# Shaping a nanobody against ribonuclease VapC

The site on ribonuclease VapC from an Armatimonadota bacterium poses a problem of mixed chemistry. It is mostly helical, with phenylalanine, leucine, methionine and alanine lying among lysines and glutamates. A binder has to cover nonpolar surface without stranding those charges away from water or a partner.

Target sequence: MSQNEFILDSYAMLVFLQKEPGYGRVEALLKRAMSGEVKLHISAINMAEVQYYVIRRGRDAAKILAALEALPFRVESADSYIPAAVELKAKYGIPLPDCFAAAVAQDLKCPLVTGDREFRKLGEAVTVEWLR

Starting nanobody (VHH): QVQLVESGGGLVRPGGSLRLSCAASGSTSNLLIMGWYRQAPGKQRELVARINSYGRAGYADSVKGRFTISRDNAKNAVYLQMNSLKPEDTAVYYCNALPLEGSLFDYWGQGTQVTVSS

Predicted structure:
Amino acid sequence: MSQNEFILDSYAMLVFLQKEPGYGRVEALLKRAMSGEVKLHISAINMAEVQYYVIRRGRDAAKILAALEALPFRVESADSYIPAAVELKAKYGIPLPDCFAAAVAQDLKCPLVTGDREFRKLGEAVTVEWLR
Amino acid sequence: QVQLVESGGGLVRPGGSLRLSCAASGSTSNLLIMGWYRQAPGKQRELVARINSYGRAGYADSVKGRFTISRDNAKNAVYLQMNSLKPEDTAVYYCNALPLEGSLFDYWGQGTQVTVSS
Repeated sequence: MSQNEFILDSYAMLVFLQKEPGYGRVEALLKRAMSGEVKLHISAINMAEVQYYVIRRGRDAAKILAALEALPFRVESADSYIPAAVELKAKYGIPLPDCFAAAVAQDLKCPLVTGDREFRKLGEAVTVEWLR
Repeated sequence: QVQLVESGGGLVRPGGSLRLSCAASGSTSNLLIMGWYRQAPGKQRELVARINSYGRAGYADSVKGRFTISRDNAKNAVYLQMNSLKPEDTAVYYCNALPLEGSLFDYWGQGTQVTVSS
């Protein structure tokens, strides 16, 4: 059931949190995951990026961080993906956090949901569902 | 749109107990967080306890060990069991819910008064 699993990166999460163009797709995926219809993954590295953004934003940070913990994600450990992420970095030159998202998507063989143009450099190495 | 209605407030003597209830109605299929805040006269509203849809709870330091939050997802209700009440627990208690939405907009109840005095 490959259409039932998706990887989100920090771009997708920030689009949702800020209600930017594309947020409706992320919201729909989150609702389906809440009901058990789909399974959502995010690399721990990308979750850290989202949490950093929320902390830097300041006001309401504790409430928003609690909401992030409540979201129905499988948070994928960074340790097991280091070799794959480093190889992607060496081959394609995209930012290292993006390489962790891509490594998870390759391993799980499911689409990466993002609007971050850096992922175009990967070509067919990762299936991307573009938010824009 | 979520509507929240609190109940269970009242007057109780120090050392006593109360149980607050809050029922959510409207668009309640995706409530991420439910919780309780309180506001005493002349003070800022403060978090008392919150609980996510998986049952993970968090508490203000001032109430740890005395208050217990719980949640019934089937009824879209949240409860606050308040034991060993002290005069400083006197406040209006507000129910809060955070549904899954962009911008993570939350909803508030009208509040229920809790008074702890001799």

Every binding outcome here is a prediction drawn from a modelled interface, and neither structures nor outcomes are measured. Numbering runs sequentially along each chain and follows no antibody scheme. Each trial is compared with the working design, the best so far, and only improvements carry forward.

## Trial 1: N30W

Predicted engagement of the target wanes with N30W. In CDR1, N30 only grazes target K31 and M34. Tryptophan may be too bulky there, but the variant cannot be placed reliably, so the cause is uncertain.

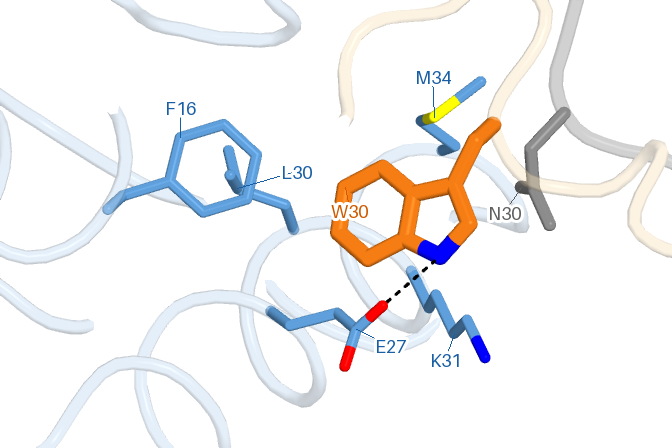
N30W, with the old side chain gray, the new one orange, and target F16, E27, L30, K31 and M34 blue. Only one of the repeated predictions is pictured each time, with dashes for its possible hydrogen bonds; only those that persist from model to model count as bonds in the text.

## Trial 2: L32G and S103I

With L32G and S103I included, the binder is expected to fall far short of the working design. L32 in CDR1 rests against target M34, A70 and L71, while S103 in CDR3 brushes target F16, L17 and K19. No dependable pose emerges. Lost leucine packing is a plausible cause, though the two changes cannot be separated.

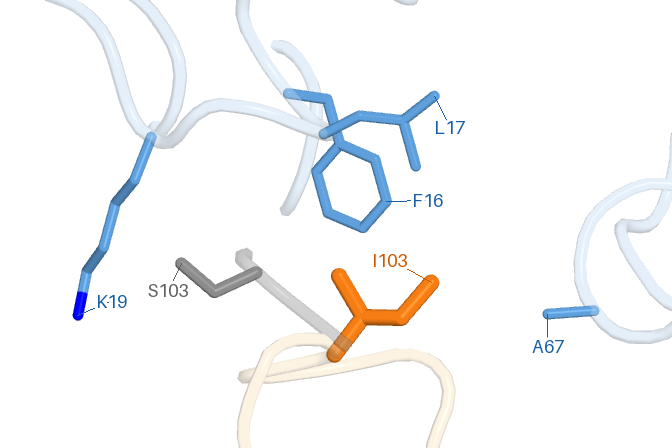
S103I laid onto the earlier pose, near target F16, L17, K19 and A67.

## Trial 3: L100W

As far as predicted binding goes, L100W is detrimental. L100 in CDR3 lies against target F16, L30 and K31. Tryptophan leaves the pose uncertain, perhaps because its rigid rings fit poorly where leucine sits.

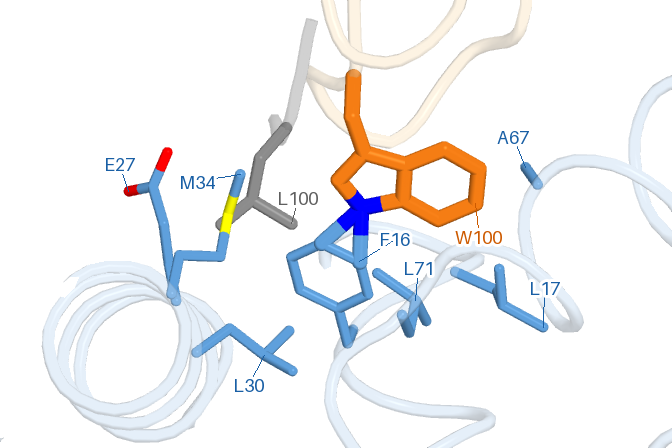
L100W among target F16, L30, M34 and L71.

## Trial 4: G102I

With G102I, the binder's modelled hold loosens. G102 in CDR3 makes only glancing contact with target F16 and E27. A β-branched residue may strain the loop, but there is no trustworthy pose to check this against.

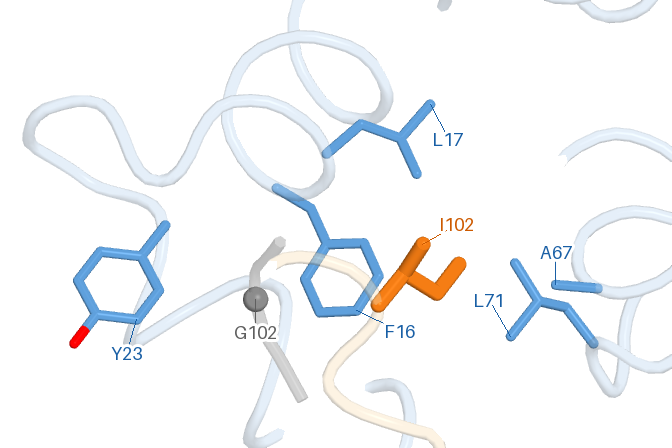
G102I superposed on the earlier pose, with target F16, L17 and Y23.

## Trial 5: N30G and G102R

Computed engagement weakens with N30G and G102R. Both original residues are peripheral, N30 beside target K31 and M34, and G102 beside target F16 and E27. The variant has no clear placement, and these light contacts do not explain the loss.

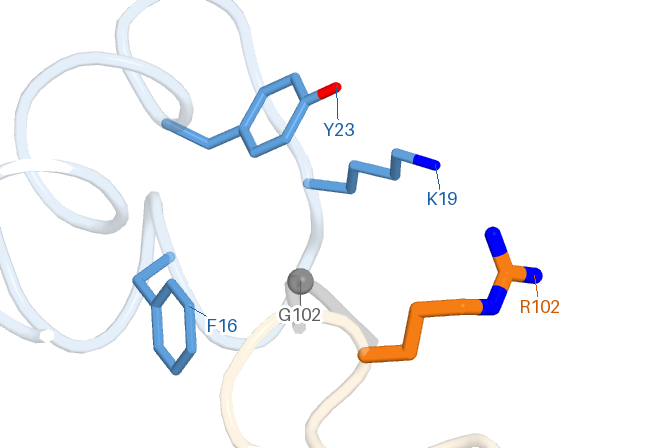
G102R laid onto the earlier pose, beside target F16, K19 and Y23.

## Trial 6: L100G

As long as it carries L100G, the binder is predicted to do far worse than the working design. Glycine removes the side chain that meets target F16, L30 and K31, and the pose becomes unreliable. This suggests that the leucine is a hydrophobic anchor.

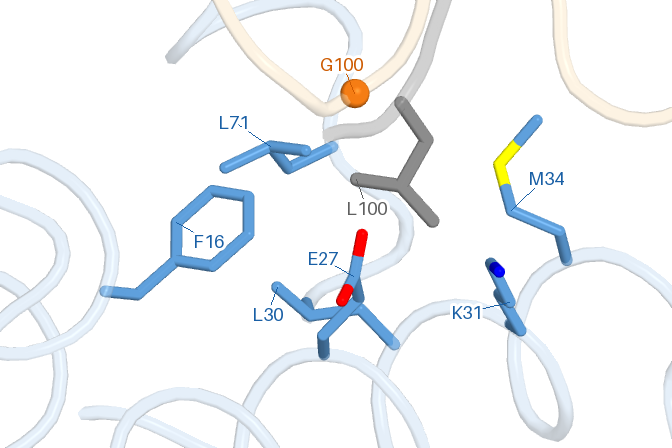
L100G superposed on the earlier pose, facing target F16, L30, K31 and M34.

## Trial 7: S103G

For predicted binding, S103G is strongly beneficial, and it enters the working design. Like serine, glycine only skims target F16, L17 and K19, though it also reaches E27. The larger shifts lie elsewhere: binder N30 settles against target M34, and binder Y54 meets target A70 and hydrogen-bonds to its backbone, while binder L100 leaves target K31. Glycine's small size and backbone freedom probably let the nanobody seat better.

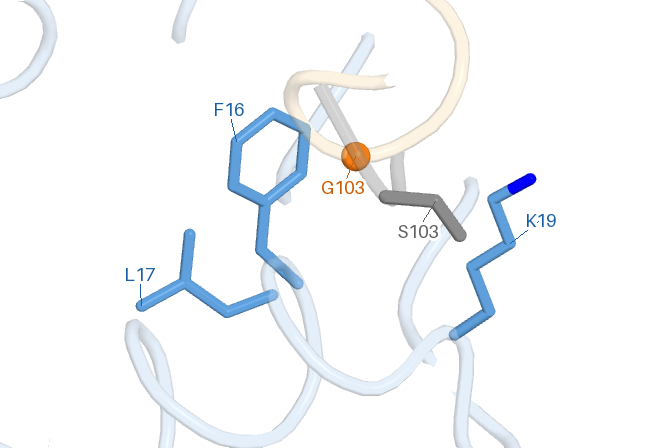
S103G beside target F16, L17 and K19.

## Trial 8: S53Q

With S53Q, the predicted hold tightens, and the change is kept. In CDR2, serine scarcely reaches target A70, whereas the longer glutamine hydrogen-bonds to its backbone. Binder Y54 gives up its own bond to that backbone and binder L32 loses its packing on A70, so the gain seems to come from a favorable exchange.

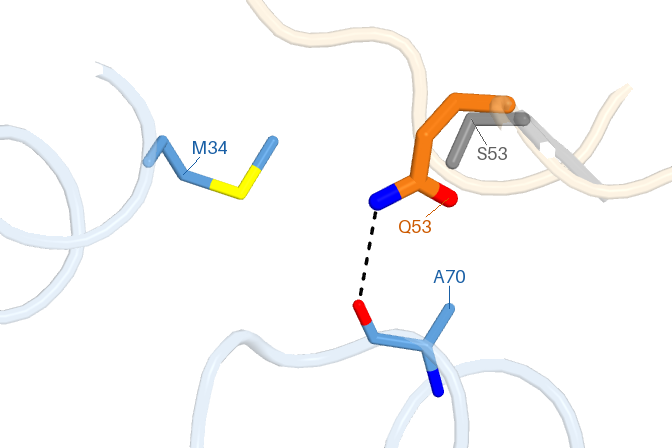
S53Q with target M34 and A70.

## Trial 9: Y54F and L104G

Modelled engagement falls sharply with Y54F and L104G. In CDR2, phenylalanine preserves tyrosine's packing against target A70. In CDR3, glycine loses leucine's contacts with target F16, L17, I64 and A67, and binder Y37 and L98 come away from target K63. L104G is the likelier cause, although it is not tested alone.

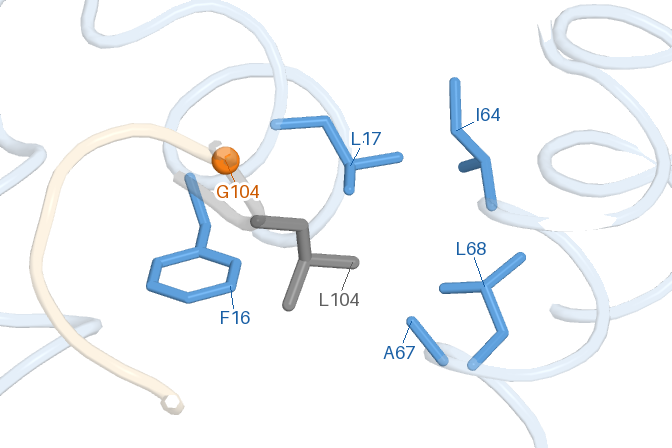
L104G opposite target F16, L17, I64, A67 and L68.

## Trial 10: N52D

With N52D included, the binder is expected to track the working design closely. Either residue at this CDR2 position just brushes target A70, so the added charge apparently has little to act on. Asparagine stays.

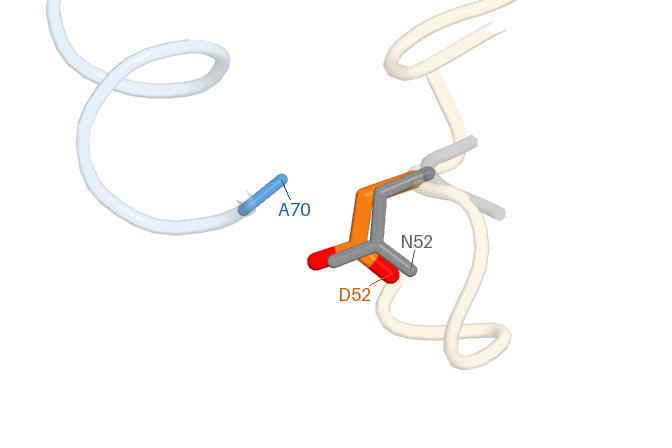
N52D next to target A70.

## Trial 11: L100F

As far as computed binding goes, L100F is severely detrimental. Binder L100 now contacts target F16, L30, M34 and L71. Phenylalanine keeps F16 and L30 but trades the nonpolar M34 and L71 for the charged E27 and K31. As with tryptophan, hydrophobicity seems insufficient without the right shape.

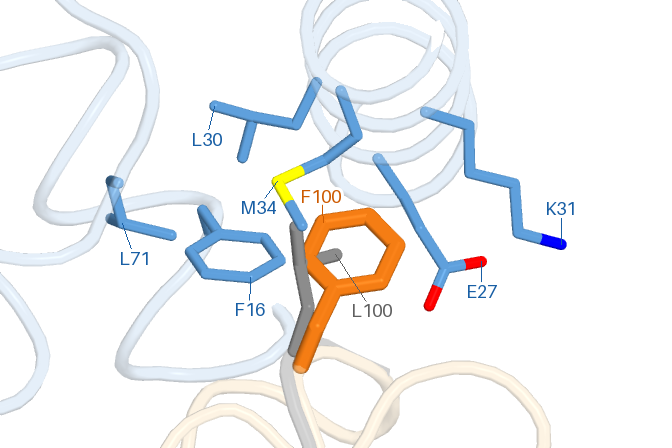
L100F amid target F16, E27, L30, K31, M34 and L71.

## Trial 12: N30D and G103L

With N30D and G103L, the predicted hold slackens. Binder D30 gains a salt bridge to target K31. The G103 backbone hydrogen-bonds to target Y23 in the working design, and leucine swaps that bond for packing against target F16, A67 and L68. Meanwhile binder L100 loses target M34 and L71, so the new contacts may come at the anchor's expense. Neither change is isolated.

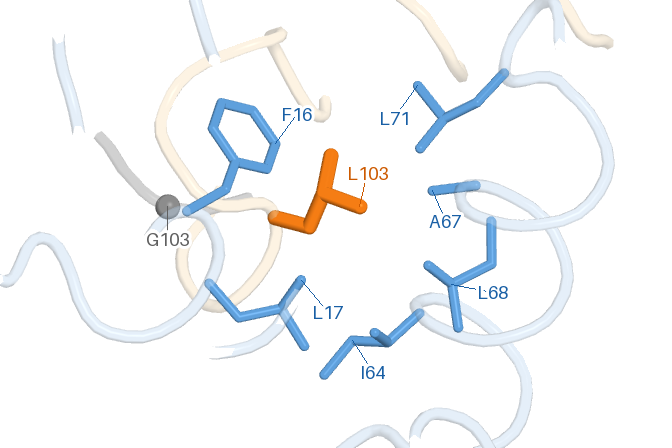
G103L near target F16, A67 and L68, with the old binder laid onto the new pose.

## Trial 13: G103P

Predicted engagement drops steeply with G103P. Proline lies against target F16 and L17, but the backbone bond to target Y23 disappears and binder L100 leaves target M34. Proline restricts the backbone and lacks an amide hydrogen, and either property could upset the conformation that glycine allows.

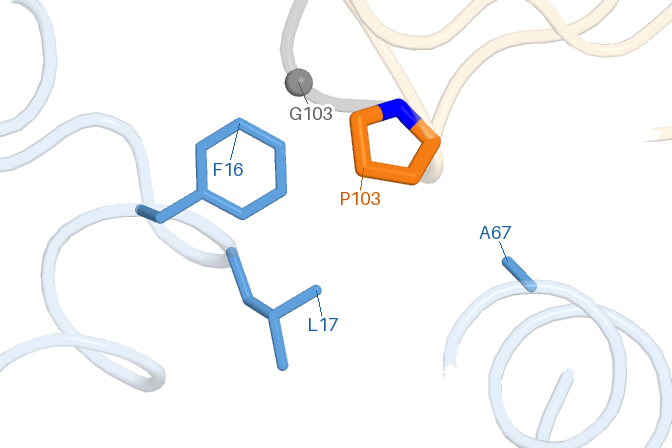
G103P by target F16, L17 and A67, with the old binder superposed on the new pose.

## Trial 14: L100Q and G102E

A binder carrying L100Q and G102E is expected to trail the working design by a wide margin. Beforehand, L100 sits among nonpolar target residues and the G102 backbone bonds to target Y23 and E27. Afterwards, no reliable pose remains. Either a polar amide in that patch or a negative charge near target E27 could be responsible.

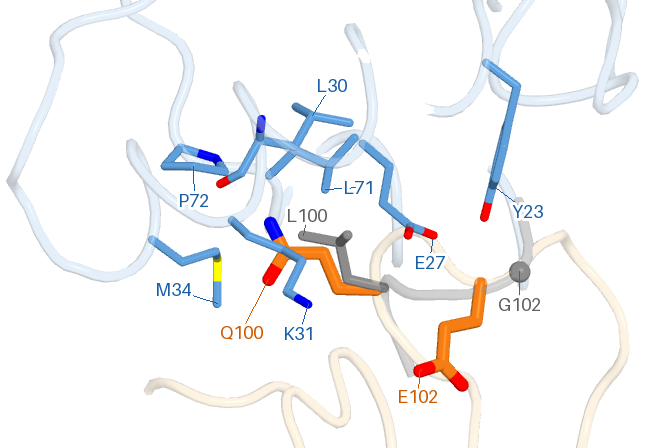
L100Q and G102E laid onto the earlier pose, with target Y23, E27, L30, M34 and L71.

## Trial 15: Y54E

For modelled binding, Y54E is detrimental. The tyrosine covers target A70, whereas glutamate finds no lasting contact, and neighboring binder Q53 loses its hydrogen bond to the A70 backbone. A carboxylate is presumably a poor partner for alanine's methyl group.

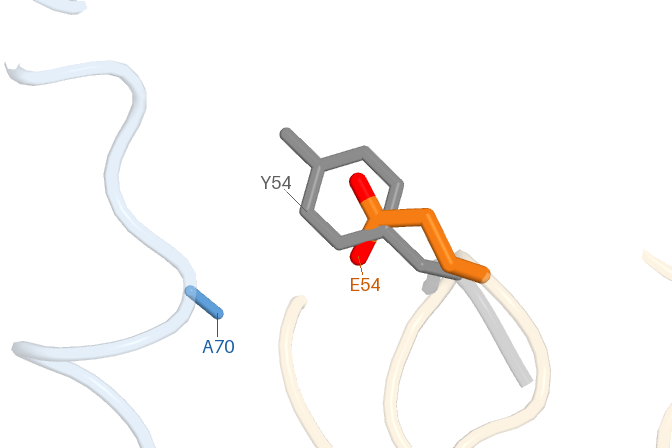
Y54E beside target A70.

## Trial 16: L104D

With L104D, the computed hold loosens greatly. Aspartate keeps none of leucine's packing against target F16, L17, I64 and A67, and binder Y37 and L98 again lose contacts. New packing by binder R50 and Q53 does not compensate. The cost of burying a charge likely keeps aspartate off this nonpolar surface.

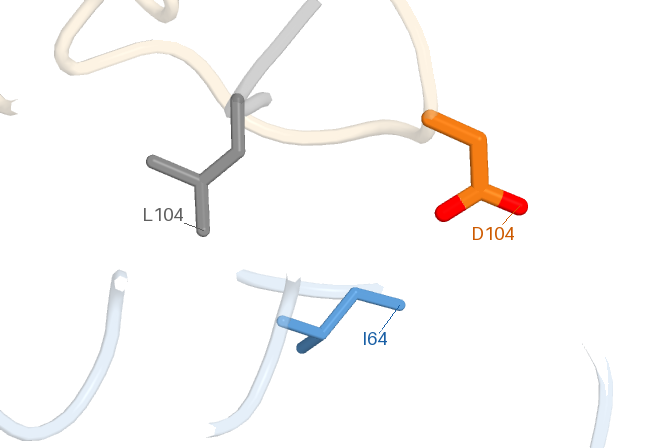
L104D and target I64, with the old binder laid onto the new pose.

## Trial 17: E101Q

Engagement is predicted to wane with E101Q. In CDR3, E101 lies against target E27 and K31 and forms a salt bridge with the lysine. Glutamine retains only the K31 packing, and binder L100 slips from target M34 and L71. The two side chains are similar in size, so the charge is probably what matters.

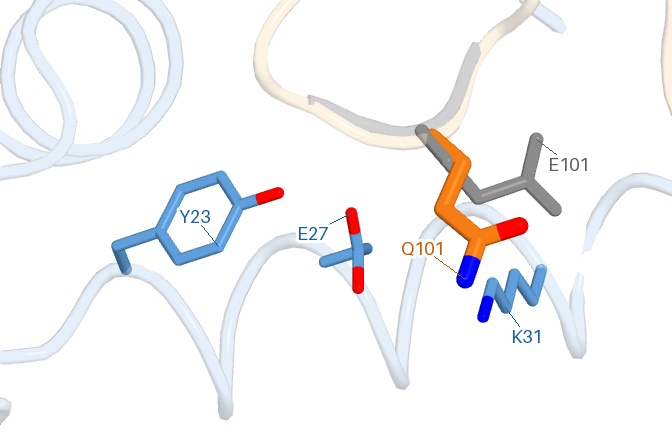
E101Q with target Y23, E27 and K31.

## Trial 18: P99A and G102R

With P99A and G102R included, the binder is predicted to outbind the working design, and both are kept. Neither proline nor alanine at CDR3 position 99 makes steady contact with the target. The backbone at binder position 102 keeps its bond to target E27 and switches from target Y23 to K19. Binder L32 and N52 gain packing on target A70, and binder R50 on target A66, while binder Y37, L98 and E101 lose some.

Removing proline may let the loop resettle, but neither change can take the credit alone. G102R fares worse alongside N30G in the starting design, so its effect may depend on context.

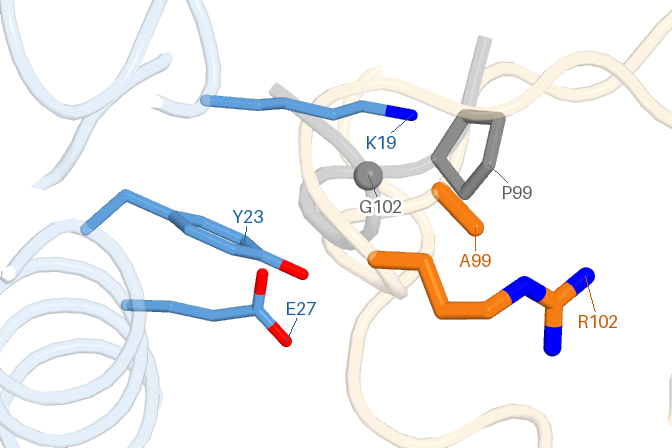
G102R and P99A with target K19, Y23 and E27.

## What the target asks of a binder

The best design combines S53Q, P99A, G102R and S103G. It is predicted to bind far better than the starting nanobody, and its interface is modelled with confidence.

Final sequence: QVQLVESGGGLVRPGGSLRLSCAASGSTSNLLIMGWYRQAPGKQRELVARINQYGRAGYADSVKGRFTISRDNAKNAVYLQMNSLKPEDTAVYYCNALALERGLFDYWGQGTQVTVSS

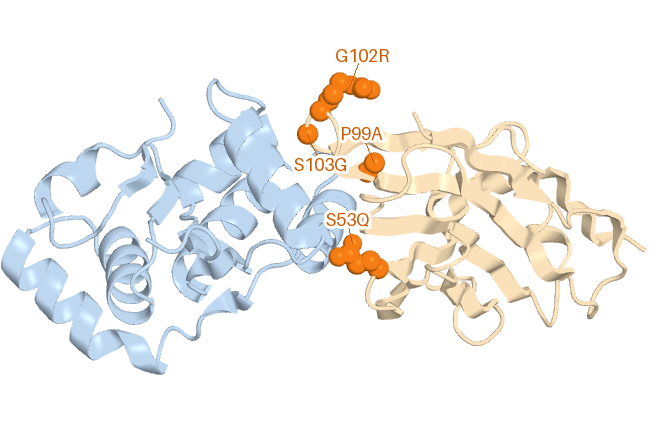
The final complex, with the target pale blue, the binder pale orange and the side chains that differ from the start as orange spheres.

The predictions favor leucines at binder positions 100 and 104, both against target F16, with L100 also reaching target L30 and L104 reaching target A67. Binder L32 covers target M34, A70 and L71, though it is never changed alone. Within CDR3, they favor glutamate at 101, glycine at 103, and A99 paired with R102, with the backbone at 102 and 103 supplying hydrogen bonds to target K19 and E27.

Around target A70, the preferred binder residues are glutamine at 53, to reach the backbone, and an aromatic ring at 54, while 52 accepts asparagine or aspartate. Salt bridges from binder R56 to target E69 and binder D106 to target K63 appear in both the starting and final models, but their contribution is untested.

The predictions argue against aromatic rings or glycine at 100, an acid at 54 or 104, neutralizing 101, and proline or probably any bulky residue at 103. Tryptophan at 30 and isoleucine at 102 are also disfavored, at least in the starting design.